# Reading mutations in a minibinder against an antibiotic biosynthesis monooxygenase

The target is an antibiotic biosynthesis monooxygenase family protein from Actinomycetes.

Target sequence: MIVELAALRVAAADGAAFESAFAEADGIYRRARGWHSARLLRCVEDETRYVIEATWDHIEDQTVTFAKDGLLDEFLALVGSLFVGRPELLHYEPVGSELRRAKVADAP

Starting binder: MKTKFGEFMEENEDRIDRVAKEAVDELGVKDEKEREQLYGLIYFKIMGSPLEDPFDERVRKAKKLGRKQLRKIERRRRR

Here is the predicted structure of the unmutated complex.
Amino acid sequence: MIVELAALRVAAADGAAFESAFAEADGIYRRARGWHSARLLRCVEDETRYVIEATWDHIEDQTVTFAKDGLLDEFLALVGSLFVGRPELLHYEPVGSELRRAKVADAP
Amino acid sequence: MKTKFGEFMEENEDRIDRVAKEAVDELGVKDEKEREQLYGLIYFKIMGSPLEDPFDERVRKAKKLGRKQLRKIERRRRR
Repeated sequence: MIVELAALRVAAADGAAFESAFAEADGIYRRARGWHSARLLRCVEDETRYVIEATWDHIEDQTVTFAKDGLLDEFLALVGSLFVGRPELLHYEPVGSELRRAKVADAP
Repeated sequence: MKTKFGEFMEENEDRIDRVAKEAVDELGVKDEKEREQLYGLIYFKIMGSPLEDPFDERVRKAKKLGRKQLRKIERRRRR
């Protein structure tokens, strides 16, 4: 599993439009090979900052196949006009188990 | 570098920046917000293109996308 984090800036006045446009990307992602999830995060400290968090089977599903299948072009036509400045794109792999609050009895 | 994408960005990040800035200048857009939006779009198109695409082809496609976006901006602009 690969976690994509795409860091983006959007002018404050365009935030609502960007958020609505991103929600429409569901139809694009559903056609993407190896895609599992996508979420838009808005920075609390600076409302012009966003991160798209998406999960994929393999890094090439995002870095190669998504673009080769024409889905990157569809995605950019939907939301890409609202980005300002340099986007940043990095891919992560989870390390170890997720630490979370759970209803599992612990035995110290 | 462990990935082809990471290697590409390490080698080309400054080049992408220069090309995106030049492409925006070539479009003739004066409004700062519109310039920044076109830059971001063009940068993302080059960065996100298939890894096997030659750099010059990425640039050509990204400039085409920029021209297309400029036409949309001009049609939606209020005066």

The site combines hydrophobic residues from the target's helices (Leu72, Leu76) and strands (Leu8, Leu89) with a loop running from Phe83 to Pro87. The 79-residue binder meets it mainly through its second helix. All structures and outcomes here come from computation, not from an assay.

Each mutant is compared with the parent sequence, the best design up to that point. Mutations always refer to the binder.

## 1. E7R, E52T and A62G

Problem: Is this mutant predicted to bind better, worse or equivalently?

Solution: Better, and it becomes the parent sequence. Loop residue Glu52 forms a salt bridge with the target's Lys68, whereas threonine only grazes Lys68 and Val64. Neighbouring binder Leu51 trades packing on target Val64 for a backbone hydrogen bond with Thr63, which may seat the loop better. Positions 7 and 62, in the first and third helices, make no lasting target contact. No single mutation can be credited.

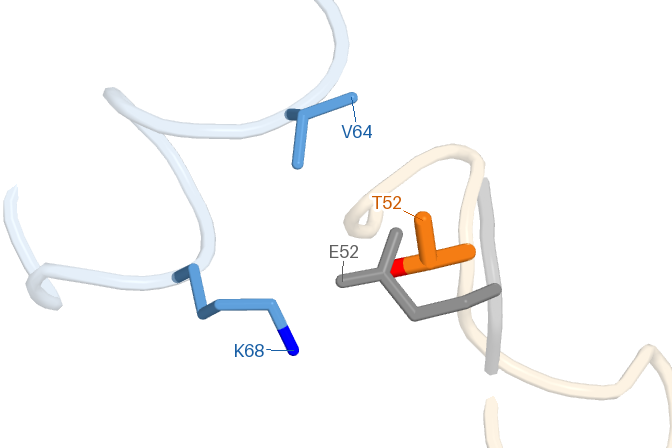
E52T beside target Val64 and Lys68, with the old side chain gray, the new one orange and target residues blue. Throughout, dashed lines are the polar contacts of just the one model drawn; the text counts only contacts that most of the models share.

## 2. F5I, E36R and L51W

Problem: What is the net effect on predicted binding?

Solution: A large loss, with no reliable pose. In the parent sequence, first-helix Phe5 rests on the target's Thr63, Leu89 and His91, and Leu51 on Thr63. Second-helix Glu36 lies against target Val84 and forms a backbone hydrogen bond with Gly85. Three contact points change together, so this mutant alone cannot assign blame.

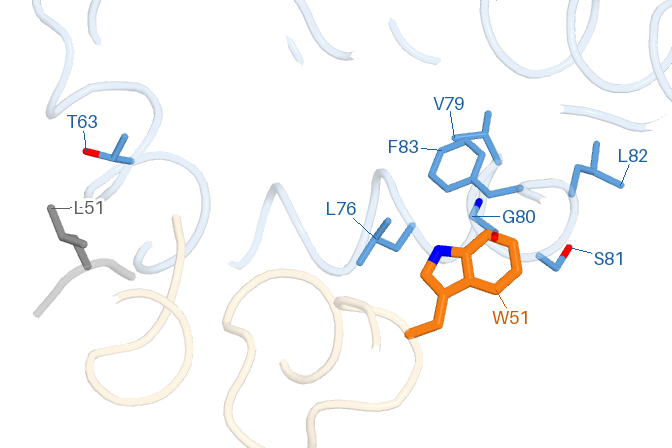
L51W placed on the parent's pose, near target Thr63, Leu76 and Phe83.

## 3. E36R and V59L

Problem: Should we prioritize this pair when choosing binders to make?

Solution: No; predicted binding falls sharply, again without a trustworthy pose. Val59, in the binder's third helix, has no persistent target contact, so suspicion falls on Arg36.

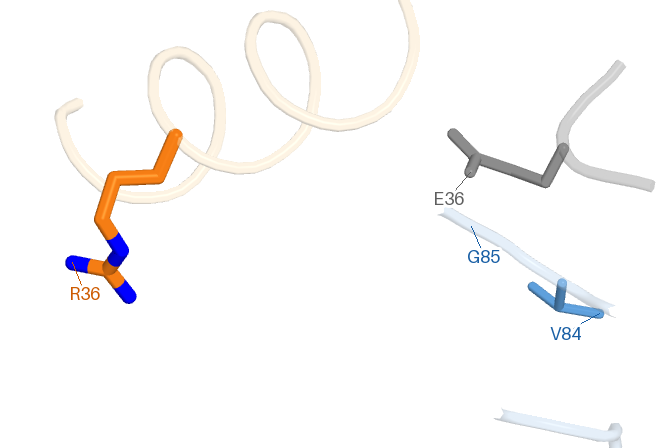
E36R placed on the parent's pose, beside target Val84 and Gly85.

## 4. E36R

Problem: Would this mutation alone be expected to raise or lower binding?

Solution: Lower it greatly. The binder adopts a different pose, in which Arg36 pairs with the target's Glu60 instead of lying against Val84. A positive charge may be unwelcome beside the loop carrying target Arg86. This mutation could by itself account for both preceding losses.

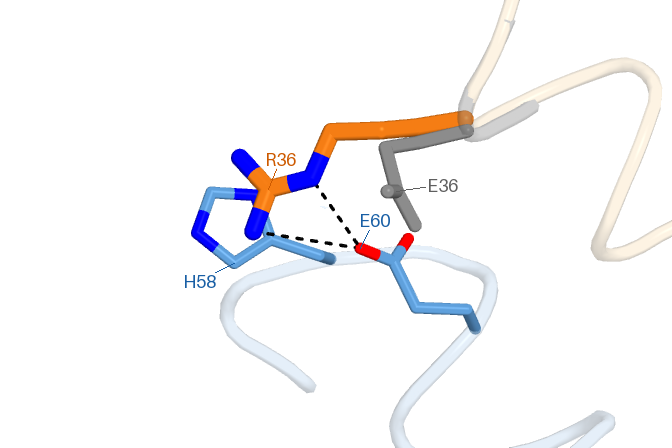
E36R near target His58 and Glu60, with the parent laid onto the new pose.

## 5. E13W, E36M and P50Y

Problem: How does this mutant rate: better, worse or equivalent?

Solution: Far worse in predicted binding. Met36 keeps the glutamate's contacts, and first-helix position 13 only brushes target Arg86 either way. In the loop, Pro50 sits on the target's Ala67 and Lys68, but tyrosine moves to Thr63 and Val64. Binder Tyr43 and Met47 lose target Pro87, and Phe44 loses Leu8. The larger ring may disturb the central packing, though it is not tested alone.

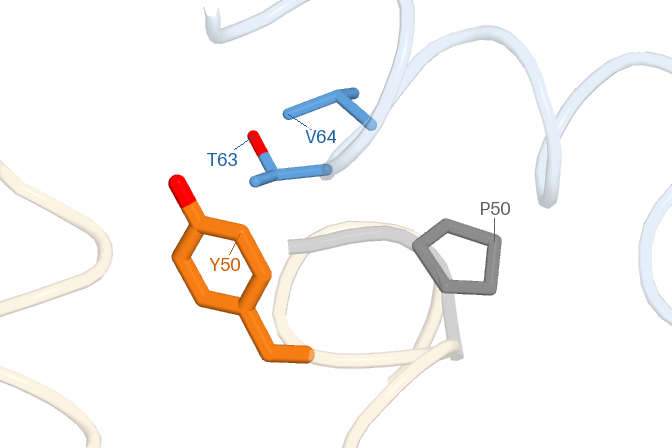
P50Y near target Thr63 and Val64, with the parent laid onto the new pose.

## 6. G40A

Problem: What net change in binding is predicted?

Solution: A gain, and G40A joins the parent sequence. Gly40, in the second helix, scarcely reaches the target's Gly85 and Pro87, while alanine packs against Phe83 and Val84. Its methyl group probably fills a small gap, and alanine also favors a helix more than glycine does. The gain comes despite losing binder Glu36's backbone hydrogen bond.

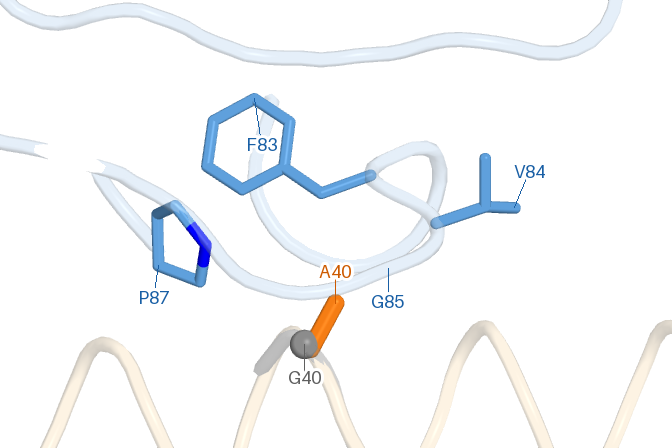
G40A among target Phe83, Val84, Gly85 and Pro87.

## 7. Y43R and K45R

Problem: Does this pair deserve priority?

Solution: No; predicted binding drops steeply. Both positions lie in the second helix. Arg45 preserves the lysine's salt bridge with target Asp73 and its packing on Leu76. Tyr43, however, lies across the target's Arg86 and Pro87. Arginine there hydrogen-bonds to the Pro87 backbone but puts two positive charges together, and binder Tyr39 loses its packing on that loop. Repulsion is a plausible, unisolated cause.

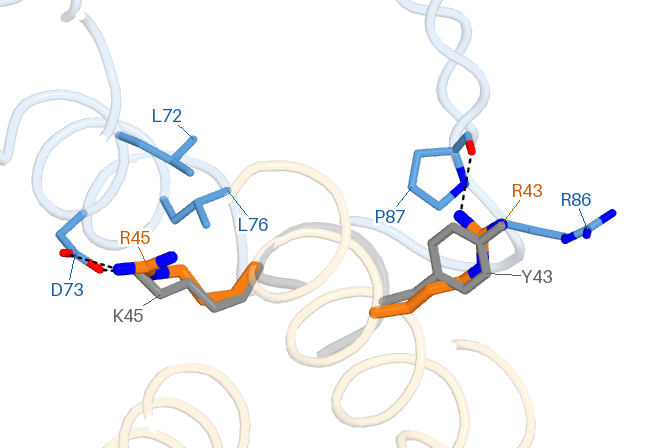
Y43R and K45R with target Asp73, Leu76, Arg86 and Pro87.

## 8. F5L and A40L

Problem: Should we expect these mutations to raise or lower binding?

Solution: Lower it. Leu5 gives up the phenylalanine's three partners and just skims target Ile59. Leu40 reaches the target's Leu76, Gly80, Phe83 and Arg86, but the pose shifts and binder Lys33 loses its salt bridge with target Asp14. Leucine may be too large at 40, too small at 5, or both.

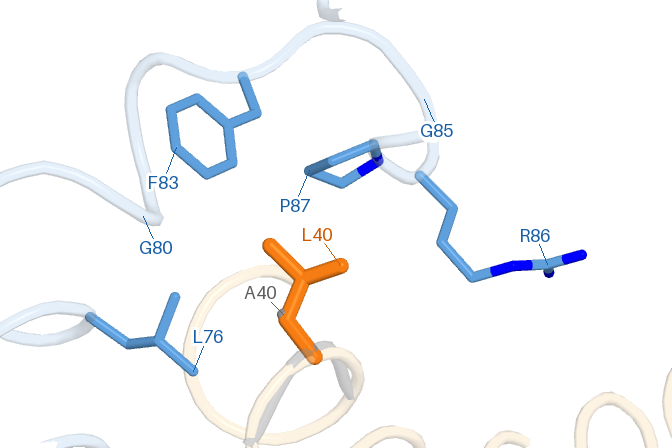
A40L near target Leu76, Gly80, Phe83 and Arg86, with the parent laid onto the new pose.

## 9. R75A

Problem: Is this a better, worse or equivalent binder?

Solution: Equivalent, by prediction, so the parent sequence stands. Neither side chain at this third-helix position holds a contact with the target.

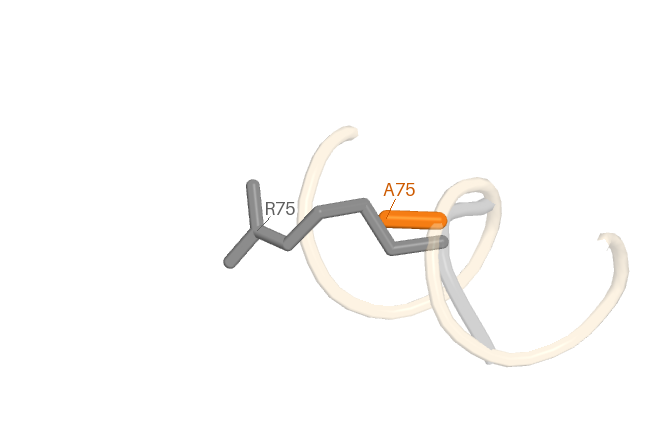
R75A, with no target residue near enough to draw.

## 10. G48D

Problem: What is the net effect on modelled binding?

Solution: Essentially none, and the mutation is not kept. Gly48, in the second helix, lightly touches the target's Ala67 and Leu72. Aspartate packs on Leu72 and hydrogen-bonds to Gln62, but approaches the target's negatively charged Glu4. These effects may cancel.

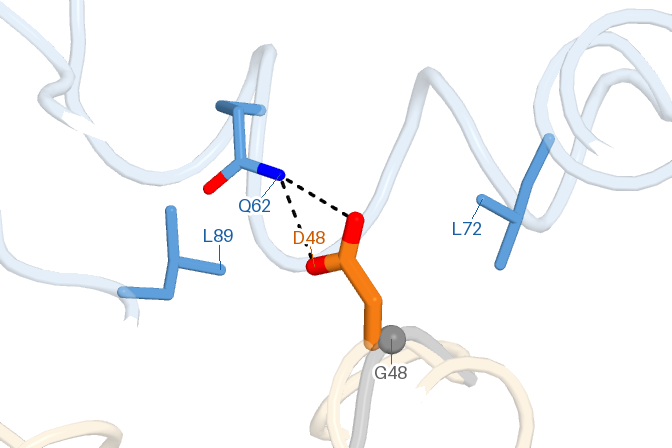
G48D with target Gln62, Leu72 and Leu89.

## 11. A40L and L41I

Problem: Should this mutant move up our queue?

Solution: No; predicted binding falls a long way, and no dependable pose emerges. In the parent sequence, Ala40 fits against the target's Phe83 and Val84, and adjacent Leu41 covers Leu76 and Gly80. A second loss involving Leu40 suggests crowding, although isoleucine's branch near the backbone may also fit poorly.

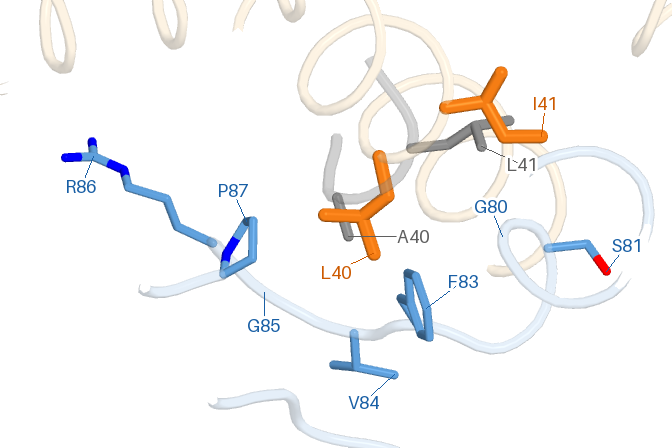
A40L and L41I near target Gly80, Phe83 and Val84.

## 12. K64E and L70A

Problem: Would this pair be expected to raise or lower binding?

Solution: Raise it, and both mutations enter the parent sequence. Neither third-helix position has a stable target contact before or after, so the contacts do not explain the gain.

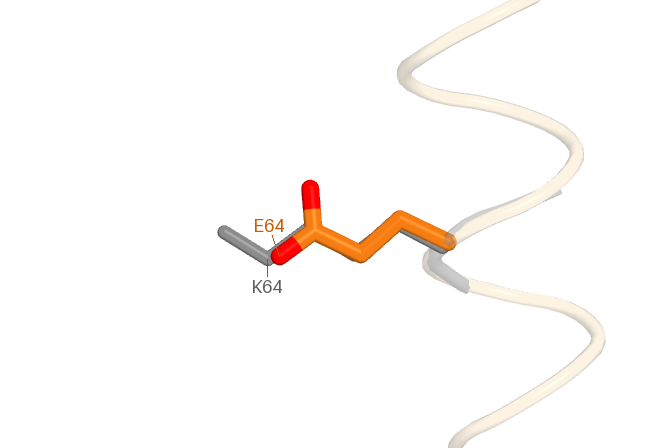
K64E, with no target residue within drawing range.

## 13. K33M and Y39Q

Problem: Do we get a better, worse or equivalent binder?

Solution: An equivalent one, in the prediction, and the parent sequence stays. In the second helix, Met33 gives up the salt bridge with target Asp14, and Gln39 loses the tyrosine's packing on Gly85 and Arg86 and its hydrogen bond to Arg86. The binder's own Asp14 replaces its Glu13 in pairing with target Arg86. The lost contacts appear dispensable.

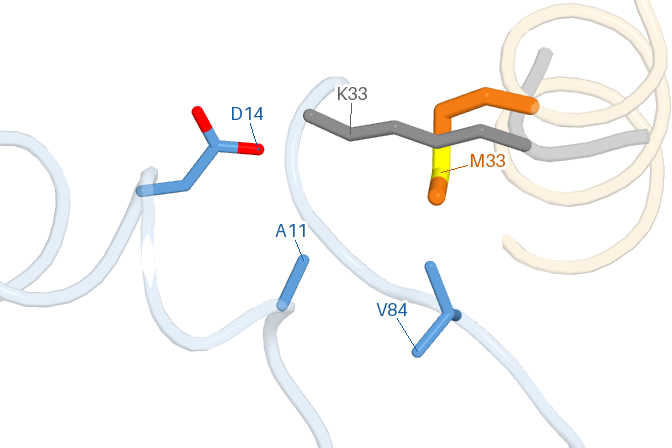
K33M near target Ala11, Asp14 and Val84.

## 14. L41S

Problem: What is the predicted net effect on binding?

Solution: A loss. Serine hydrogen-bonds to the backbone of target Gly80 but gives up the leucine's packing on Leu76 and Gly80. Binder Gln37 also leaves target Val84. The hydrogen bond apparently cannot repay the lost hydrophobic burial.

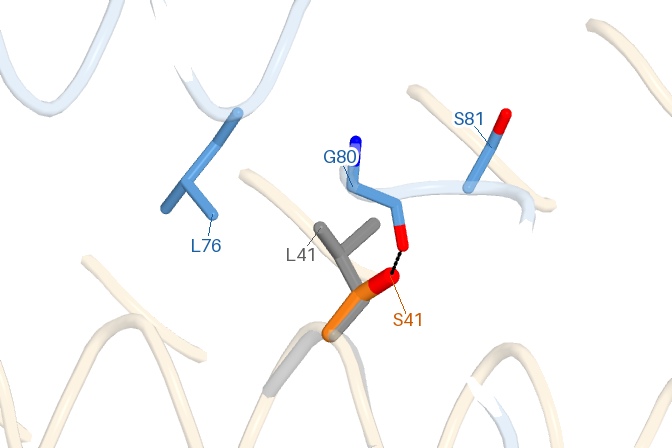
L41S with target Leu76, Gly80 and Ser81.

## 15. Q37H, A40F and F44Y

Problem: Is this a mutant to prioritize?

Solution: No; predicted binding collapses, leaving no credible pose. In the parent's second helix, Gln37 hydrogen-bonds to target Asp14, and Phe44 nestles among the target's Leu72, Leu76, Phe83 and Pro87. Tyrosine could bury a hydroxyl in that oily pocket, and phenylalanine probably overfills position 40. The three effects cannot be separated.

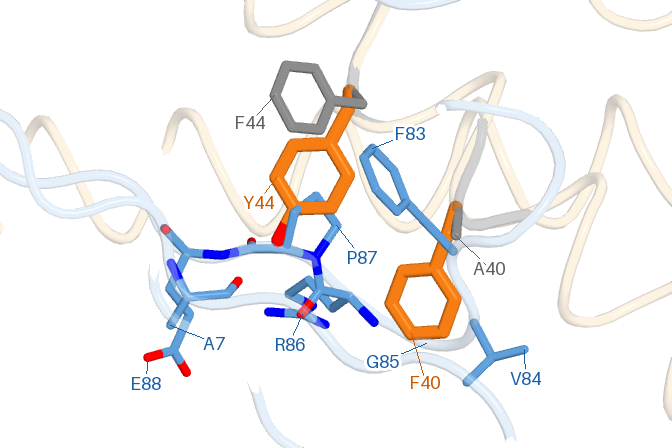
A40F and F44Y placed on the parent's pose, near target Phe83, Val84 and Pro87.

## 16. Y43L and T52P

Problem: Is binding expected to rise or fall?

Solution: Fall, by a wide margin. Leu43 still contacts the target's Arg86 and Pro87, but Pro52 loses the threonine's contact with Val64. Binder Phe5, Phe44 and Met47 lose target Leu89, Leu72 and Pro87, respectively. Either the missing aromatic ring or a stiffened loop could loosen the interface.

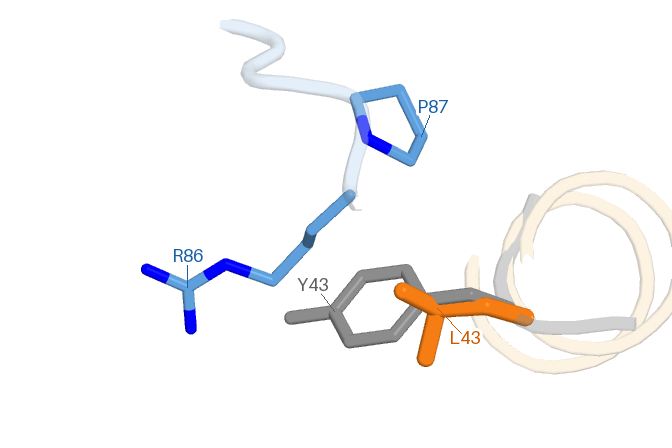
Y43L against target Arg86 and Pro87.

## What this target wants

The best design is mutant 12, carrying E7R, G40A, E52T, A62G, K64E and L70A. It has a confidently modelled interface and is predicted to bind far better than the starting binder.

Final sequence: MKTKFGRFMEENEDRIDRVAKEAVDELGVKDEKEREQLYALIYFKIMGSPLTDPFDERVRKGKELGRKQARKIERRRRR

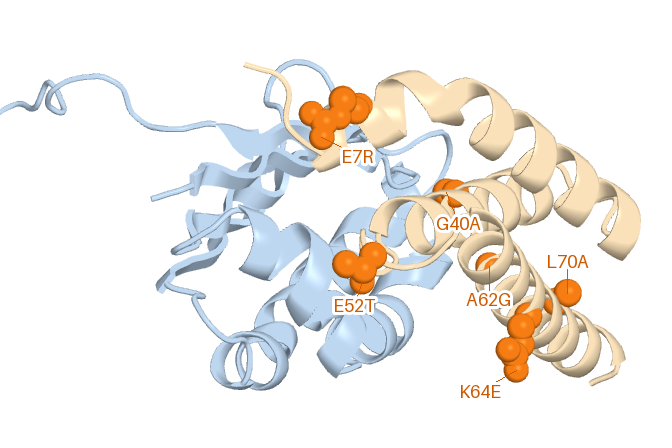
The final complex, with the target pale blue, the binder pale orange and side chains changed from the start as orange spheres.

The predictions favor a closely fitted, hydrophobic face on the binder's second helix. Single mutations give the clearest guidance: alanine at 40 against the target's Phe83 and Val84, leucine rather than serine at 41 over Leu76, and glutamate rather than arginine at 36.

With less certainty, they favor keeping the binder's aromatic Phe5, Tyr43 and Phe44 and its compact Pro50, which change only in combinations. Binder Met47 adds packing on target Pro87 and Leu89, while Asp17 and Lys45 supply opposite charges to target Arg86 and Asp73. Binder positions 33, 39, 48 and 75 tolerate the changes tried.

The predictions argue against bulk at 40, a small polar side chain at 41, and added positive charge beside the target's Arg86 loop.